User: How does a binder grip a surface where acidic side chains and exposed loop backbone lie beside tyrosine rings? My target is a PadR family DNA-binding transcriptional regulator, and my binder is a nanobody.

Target: MEINTQVLKGYIDTIILSLLNEGEMYGYQLANAVWERTGGNFELKEGTMYLSLKRLQANGFIESYWGGNEGGGARRKYYYILDSGKKLYDDKVKEWRLVKSLLDTFLKEGDDHDA

Starting nanobody: QVQLVETGGGLVQPGGSLRLSCTASGFTSNYNAMHWVRQAPGKGLEWLSGINQNSTNIFYADSVKGRFTISRDNAKNTLYLQMNSLQPDDTAVYFCAKGKSVVRRKAFDYWGQGTQVTVSS

Computed backbone of the complex, before any changes:
């Protein structure tokens, strides 16, 4: 079964915030984390990811800096979550739980497996 | 829950060296940026150094650059601060702190209890 990508479009920002809640990451780390955490079932395309990062930064939910200059590694743009981003993430989790509870009233997957 | 515990403080003579350790527990991820901050008697907090998750981004305050070295061992969940050429004005309580980014040097998520370093003849 294939997930409709339009359904996930509304959650890309929240997925990225969930990862950045763990700590700063650069683009490859974010994309890889999505792939690994979904068991290879969802690839966050680079274009989609950077559009989300740009939107999150423009709205004040994350910030970035250029790493590698003092640590000797390759120069990469690192993103980190701001307090407003953590609040947005927390609010989205609450919203999702309400949506799930509502839909579970009508979409009765768990009740039927006992029969 | 996240807990940070500093060790390695003590009394040292001017010009001496000391290595601080900070052991972390209760972490759910290794992506955390870690920092050292100190508070001298009667002074405010002074950020000293920060290190990102994989040690590729490391920053120092000018006051300690060249004398202090931050490092971490993720297998042991331990952060280190090697302090060389210590002077009396390095006397302070030293804290480790956890944040979301190595460049975010205030408003850390978690703090240790601190360890006293005293530099005195």
């Amino acid at each position: 079964m294939e997930i409709n990508t339009q359904v996930l479009k509304g959650y890309i920002d929240t997925i990225i915030l969930s990862l950045l809640n763990e700590g700063e990451m650069y683009g490859y780390q974010l994309a890889n984390a999505v792939w690994e955490r979904t068991g290879g079932n969802f690839e966050l395309k680079e274009g989609t990811m950077y559009l989300s990062l740009k939107r999150l930064q423009a709205n004040g939910f994350i910030e970035s800096y250029w790493g590698g200059n003092e640590g000797g590694g390759a120069r990469r743009k690192y993103y980190y979550i701001l307090d407003s981003g953590k609040k947005l993430y927390d609010d989205k989790v609450k919203e999702w739980r309400l949506v799930k509870s509502l839909l579970d009233t009508f979409l009765k997957e768990g009740d039927d497996h006992d029969a | 829950q996240v807990q940070l515990v500093e060790t390695g403080g003590g009394l040292v003579q001017p010009g001496g060296s000391l290595r601080l350790s900070c052991t972390a527990s209760g972490f759910t991820s290794n992506y955390n940026a870690m920092h050292w901050v100190r508070q001298a008697p009667g002074k405010g907090l002074e950020w000293l150094s920060g290190i990102n998750q994989n040690s590729t981004n490391i920053f120092y305050a000018d006051s300690v650059k060249g004398r202090f070295t931050i490092s971490r061992d993720n297998a042991k969940n331990t952060l280190y601060l090697q302090m060389n050429s210590l002077q009396p004005d390095d006397t302070a309580v030293y804290f480790c702190a956890k944040g979301k980014s190595v460049v975010r040097r205030k408003a850390f998520d978690y703090w240790g209890q601190g360890t006293q370093v005293t530099v005195s003849s």

Model: It has to cover the rings while offering hydrogen bonds to any polar groups it takes out of water. All structures and binding outcomes here are computed, not measured. Numbering runs sequentially along each chain rather than by an antibody scheme, and each mutant is built on the baseline, the best design so far.

User: With T56G/V103P, does the binder become less sticky toward the target?

Model: Yes, it is predicted to be far less sticky. In the binder, CDR2's Thr56 hydrogen-bonds to target Tyr78, and CDR3's Val103 rests against target Tyr65 and Tyr80. The mutant has no reliable placement. Glycine removes a hydroxyl and proline restricts the backbone, so either replacement could be responsible.

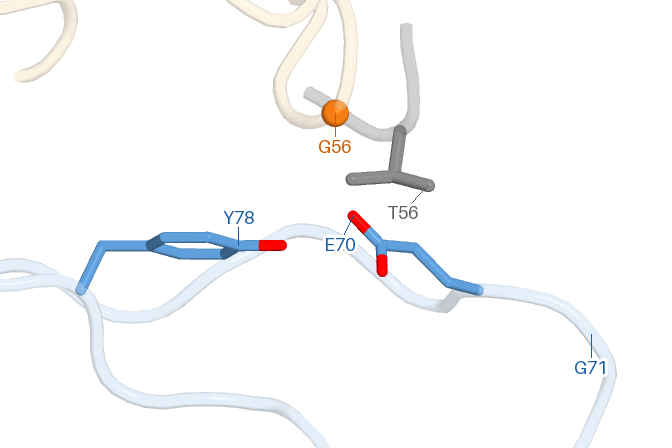
T56G is shown near target Glu70, Gly71 and Tyr78, with the old side chain gray, the new orange and target residues blue. Each close-up shows one of several predicted models, with close polar atoms joined by dashes; the text counts only contacts that most of the models share.

User: Would N54F/N57T bind better or worse than the baseline?

Model: Far better, by prediction, and it becomes the baseline. In CDR2, Asn54 only grazes target Tyr78, whereas Phe54 lies against target Tyr26, Glu70 and Tyr78. Thr57 gives up Asn57's hydrogen bonds to target Tyr65 and Gly68 but still touches that tyrosine. Binder Lys100 also gains hydrogen bonds to target Asn21. Burying an aromatic ring plausibly helps, though neither replacement is tested alone.

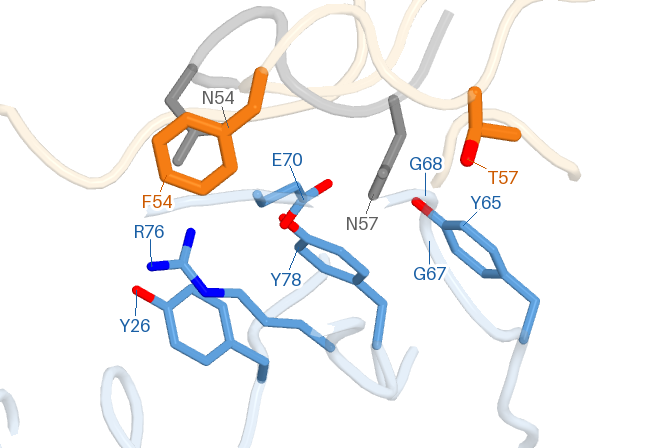
N54F/N57T is shown with target Tyr26, Tyr65, Glu70 and Tyr78.

User: Should I expect K100R/V103R to leave binding intact, or change it?

Model: Expect a large change for the worse. In CDR3, Arg100 gains a salt bridge to target Asp83, but loses lysine's hydrogen bonds to target Asn21 and approaches the positive target Lys86. Arg103 touches the same tyrosines as valine. Lost bonds and charge repulsion may outweigh the new bridge.

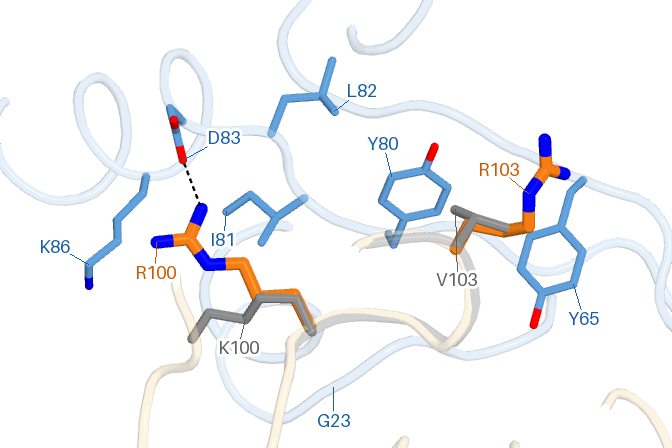
K100R/V103R is shown with target Tyr65, Tyr80, Asp83 and Lys86.

User: Would T56G/K106D make the binder better?

Model: Probably, yes: predicted binding improves, and both replacements carry forward. Binder Thr56, now hydrogen-bonded to target Glu70, gives way to a glycine that bonds backbone to backbone with target Gly68, perhaps because it can approach closely. Binder Asn52 gains a hydrogen bond to target Tyr65. CDR3 position 106 makes no lasting contact either way, so its share is unclear. Glycine's acceptance here casts suspicion on V103P in the earlier pairing, although the baseline differs.

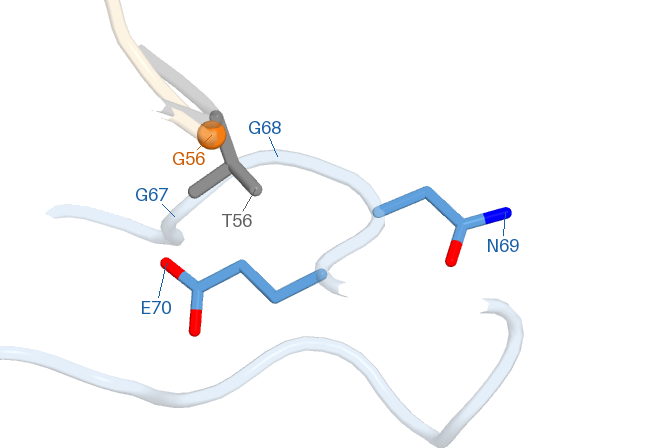
T56G is shown beside target Gly67, Gly68, Asn69 and Glu70.

User: What happens to binding in the F54G/S101P mutant?

Model: It is predicted to fall sharply, with no credible complex. In this baseline, Phe54 leans on target Glu70 and Arg76, while CDR3's Ser101 hydrogen-bonds to target Glu24 and touches target Tyr80. Losing either the ring or the serine's hydrogen-bonding ability could explain the fall.

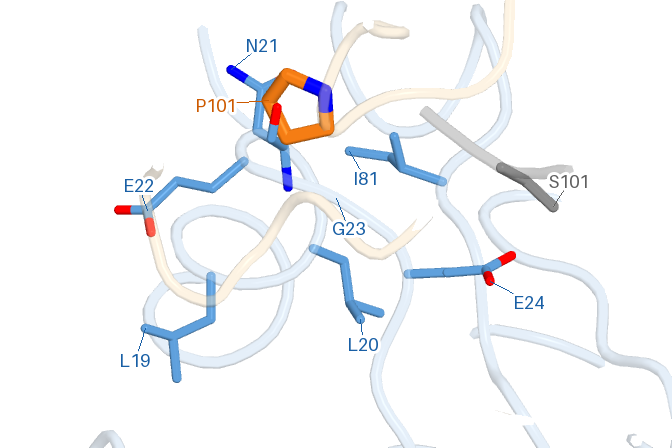
S101P is overlaid on the baseline pose near target Asn21, Glu24 and Ile81.

User: If you tried K100Y/S101P, what would you anticipate?

Model: A steep decline in predicted binding, without a dependable pose. Binder Lys100 hydrogen-bonds to target Asn21, touches target Ile81 and pairs its backbone with target Glu24. Tyrosine lacks its flexible, charged arm. Both mutants containing Pro101 fare badly, which implicates the proline without isolating it.

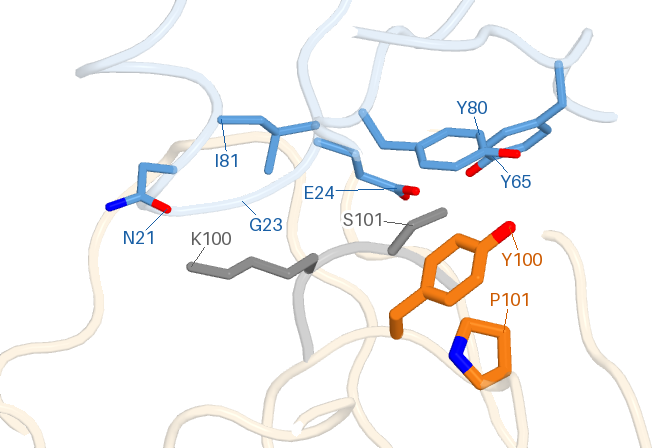
K100Y/S101P is overlaid on the baseline pose near target Asn21, Glu24 and Tyr80.

User: Does N52P/K98S make the binder less sticky?

Model: Yes, much less in the prediction, which finds no settled arrangement. CDR2's Asn52 hydrogen-bonds to target Tyr65 and Glu70, and CDR3's Lys98 reaches the backbone of target Glu22. Proline has no donor group, and serine is probably too short to stand in for lysine.

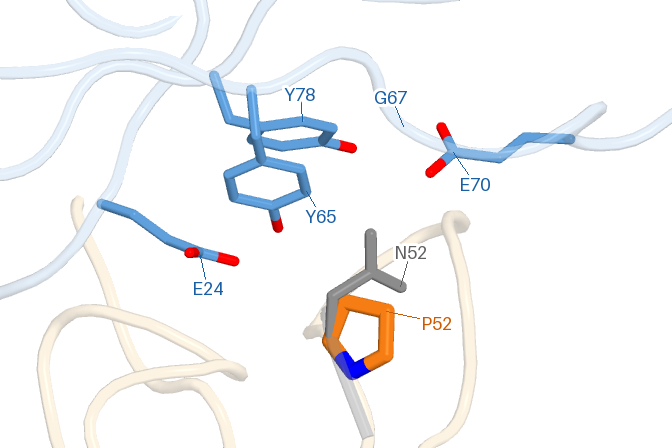
N52P is overlaid on the baseline pose near target Tyr65 and Glu70.

User: Would Q53W/R104P bind better or worse than the baseline?

Model: Far worse, as modelled, with no trustworthy placement. CDR2's Gln53 hydrogen-bonds to target Gln29 and the target Glu24 backbone. CDR3's Arg104 lies on target Tyr80 and forms a salt bridge with target Asp83. Tryptophan may fit poorly where a slim amide sits, and proline removes the complementary charge.

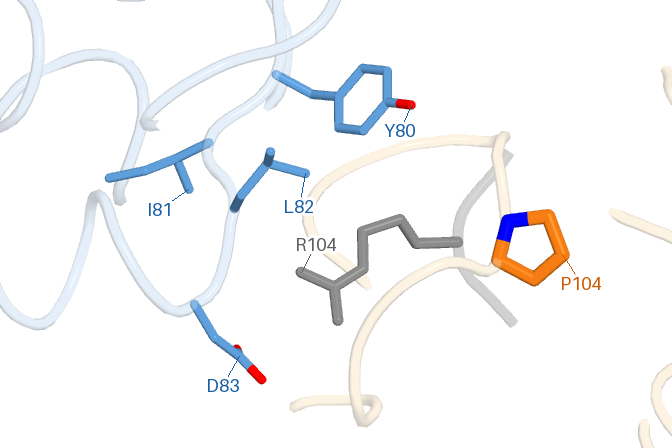
R104P is shown with target Tyr80, Ile81 and Asp83.

User: Should K98R/R104D leave binding intact, or change it?

Model: The prediction is a large change for the worse, leaving the pose uncertain. Binder Asp104 would put a negative charge near target Asp83, plausibly turning attraction into repulsion. Binder Arg98 keeps its charge, but its broader tip might disturb the bond to the target Glu22 backbone.

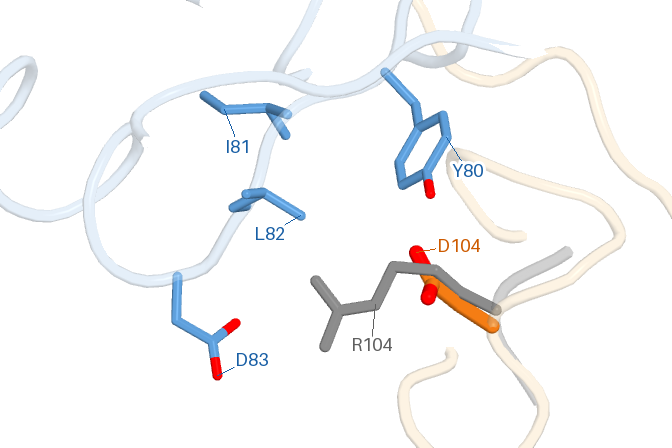
R104D is overlaid on the baseline pose near target Tyr80 and Asp83.

User: Would Q53W/T57L improve the binder?

Model: Probably not; predicted binding is far worse, and no convincing complex emerges. Baseline Thr57 touches target Tyr65 and hydrogen-bonds to the target Gly68 backbone. Leucine has no hydroxyl, and Trp53 again replaces the binder's amide, so CDR2 may be both crowded and short of polar partners.

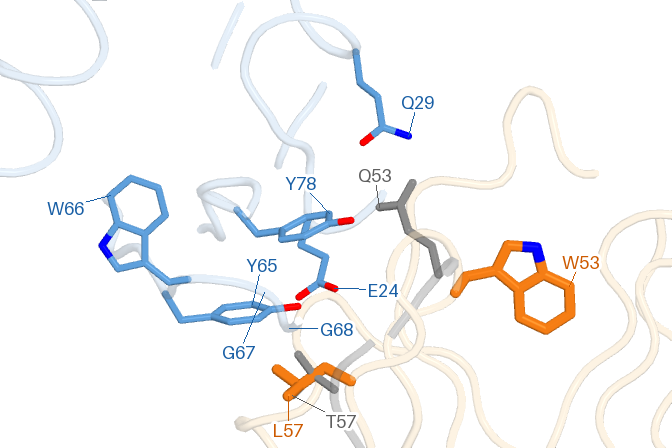
Q53W/T57L is overlaid on the baseline pose near target Gln29, Tyr65 and Gly68.

User: What happens to binding with G56N/S101Y?

Model: It is expected to drop greatly, and the binder cannot be placed reliably. Its Gly56 and Ser101 are small residues that hydrogen-bond to target Gly68 and Glu24, respectively. Larger side chains could hold either loop too far away.

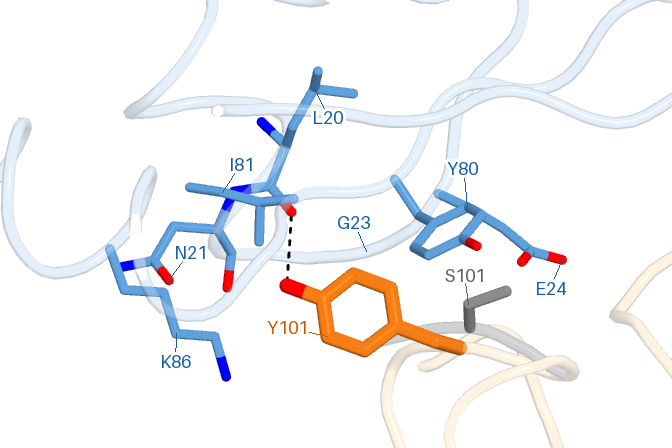
S101Y is shown with target Glu24, Tyr80 and Ile81.

User: What outcome would you anticipate from N52Q/G56S?

Model: A large predicted decline. Binder Gln52 hydrogen-bonds to target Glu24 instead of Tyr65 and Glu70, while binder Ser56 touches that Glu70 but lacks the backbone bond to target Gly68. Binder Gln53 also lets go of target Gln29. Even modest additions of size appear to rearrange CDR2's bonding.

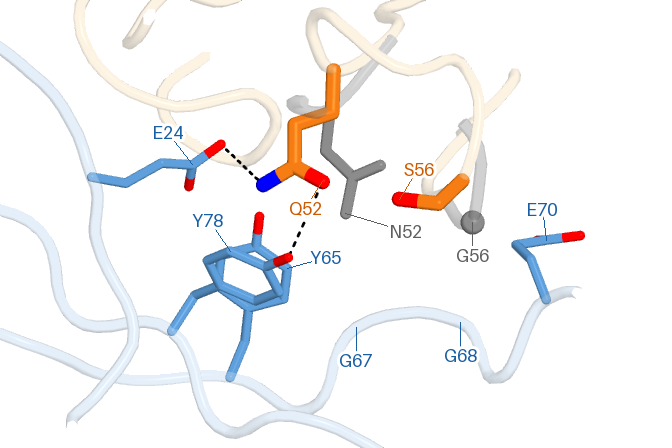
N52Q/G56S is shown with target Glu24, Tyr65, Gly68 and Glu70.

User: With A33N/F54W, does the binder become less sticky?

Model: Yes, far less, according to the prediction. In CDR1, Asn33 presses on target Glu24, which alanine only brushes. However, binder Trp54 loses phenylalanine's contacts with target Glu70 and Arg76, the pose shifts, and hydrogen bonds to target Tyr65 and Gln29 disappear. Either enlargement could drive the shift.

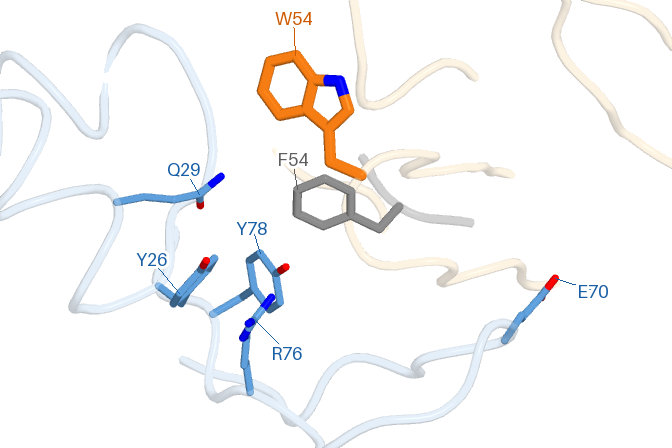
F54W is shown with target Gln29, Glu70, Arg76 and Tyr78.

User: Would N52Y bind better or worse than the baseline?

Model: Far worse in the prediction, with no well-defined complex. This single replacement shows that binder position 52 matters in itself. Tyrosine can hydrogen-bond, but its ring probably cannot fit where asparagine links target Tyr65 and Glu70.

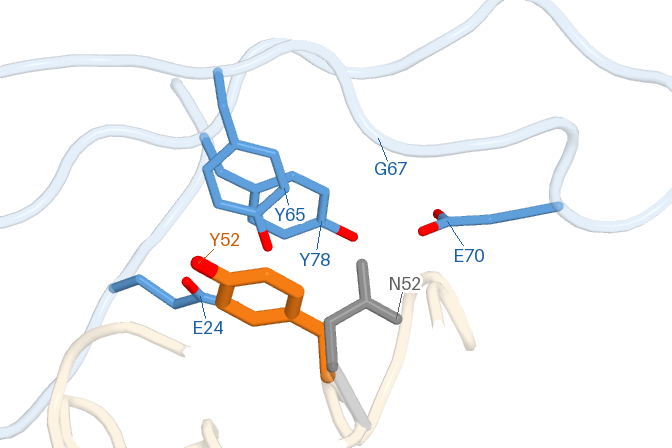
N52Y is overlaid on the baseline pose near target Tyr65, Glu70 and Tyr78.

User: Should I expect V102N to preserve binding, or change it?

Model: Expect it to become much worse, with no secure pose. CDR3's Val102 bonds through its backbone to target Glu24 and sets its side chain against target Tyr65. Asparagine could keep the backbone bond, so the likelier problem is a polar amide in place of a branched, nonpolar group.

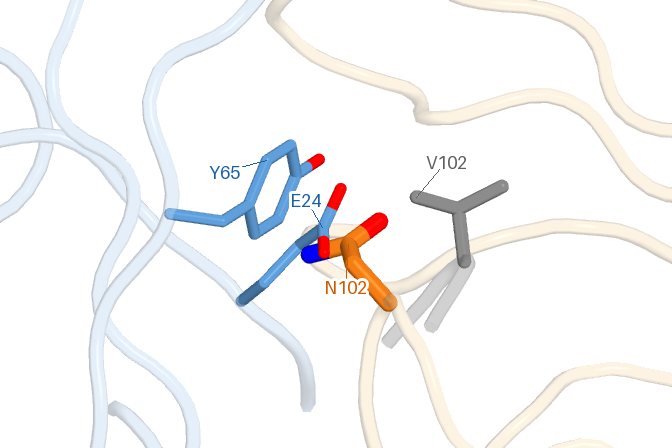
V102N is overlaid on the baseline pose near target Glu24 and Tyr65.

User: Would N32R make the binder better?

Model: Probably, yes; computed binding improves, and this mutant becomes the baseline. CDR1's Asn32 has no persistent target contact, whereas Arg32 lies along target Glu24 and Met25 and hydrogen-bonds to that glutamate's backbone. Its reach and positive charge seem to suit this acidic loop, even though binder Gln53 loses contact with target Tyr78.

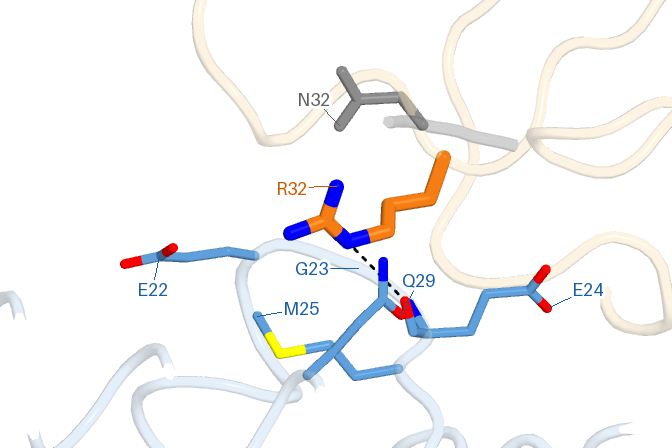
N32R is shown with target Glu22, Glu24 and Met25.

User: What happens to binding in R32N/Q53W?

Model: It is predicted to go far down. Restoring binder Asn32 removes arginine's contacts, and binder Trp53 loses the bond to target Gln29 without finding a steady partner. Neighbouring CDR2 contacts with target Glu70 and Tyr65 also go. The loss exceeds the earlier gain from arginine, suggesting that tryptophan carries its own cost.

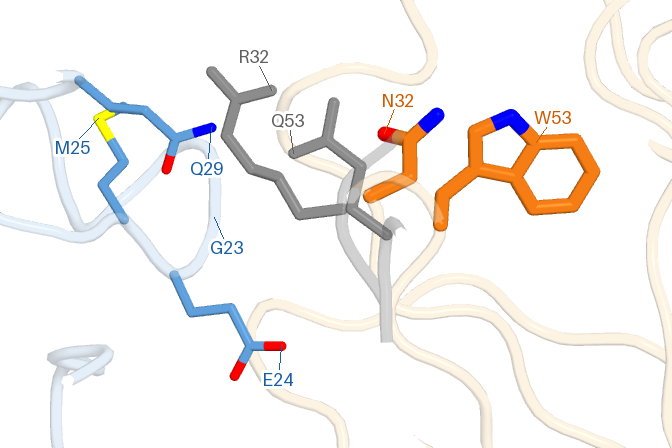
R32N/Q53W is shown with target Glu24, Met25 and Gln29.

User: If you tried N52D, what would you anticipate?

Model: A severe decline in modelled binding, with no reliable pose. Aspartate nearly matches binder Asn52 in shape, but replaces a hydrogen-bond donor with a negative charge beside target Glu70. Matching size alone therefore seems insufficient.

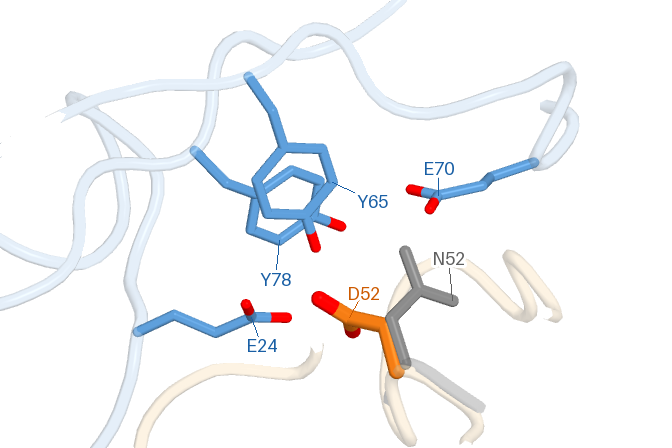
N52D is overlaid on the baseline pose near target Glu24, Tyr65 and Glu70.

User: Which design comes out best overall?

Model: The one carrying N32R/N54F/T56G/N57T/K106D. It is predicted to bind far better than the start, with a confidently modelled interface.

Its sequence is: QVQLVETGGGLVQPGGSLRLSCTASGFTSNYRAMHWVRQAPGKGLEWLSGINQFSGTIFYADSVKGRFTISRDNAKNTLYLQMNSLQPDDTAVYFCAKGKSVVRRDAFDYWGQGTQVTVSS

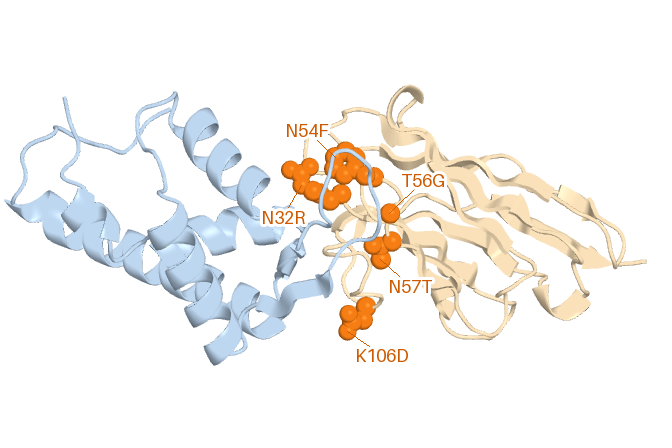
The whole complex shows the target in pale blue and the binder in pale orange, with side chains that differ from the start as orange spheres.

User: What does this target want from a binder?

Model: In the binder's CDR3, the predictions favor Lys98 and Lys100 donating hydrogen bonds to target Glu22 and Asn21, a small Ser101 beside target Glu24, and nonpolar Val102 and Val103 over the target's Tyr65 and Tyr80 patch. A positive Arg104 complements target Asp83. In CDR1, a long Arg32 reaches the target Glu24 backbone.

In CDR2, they favor a short, neutral Asn52 linking target Tyr65 and Glu70, a Gln53 amide for target Gln29, and a Phe54 ring against target Glu70. Compact Gly56 and Thr57 meet the target Gly68 backbone.

The evidence is cleanest at binder positions 32, 52 and 102, which are each changed alone. The predictions argue against bulk or negative charge at 52 and a polar amide at 102. Less directly, paired replacements warn against tryptophan at 53 or 54, larger residues at 56 or 101, an acid at 104, and proline in the contacting stretch of CDR3.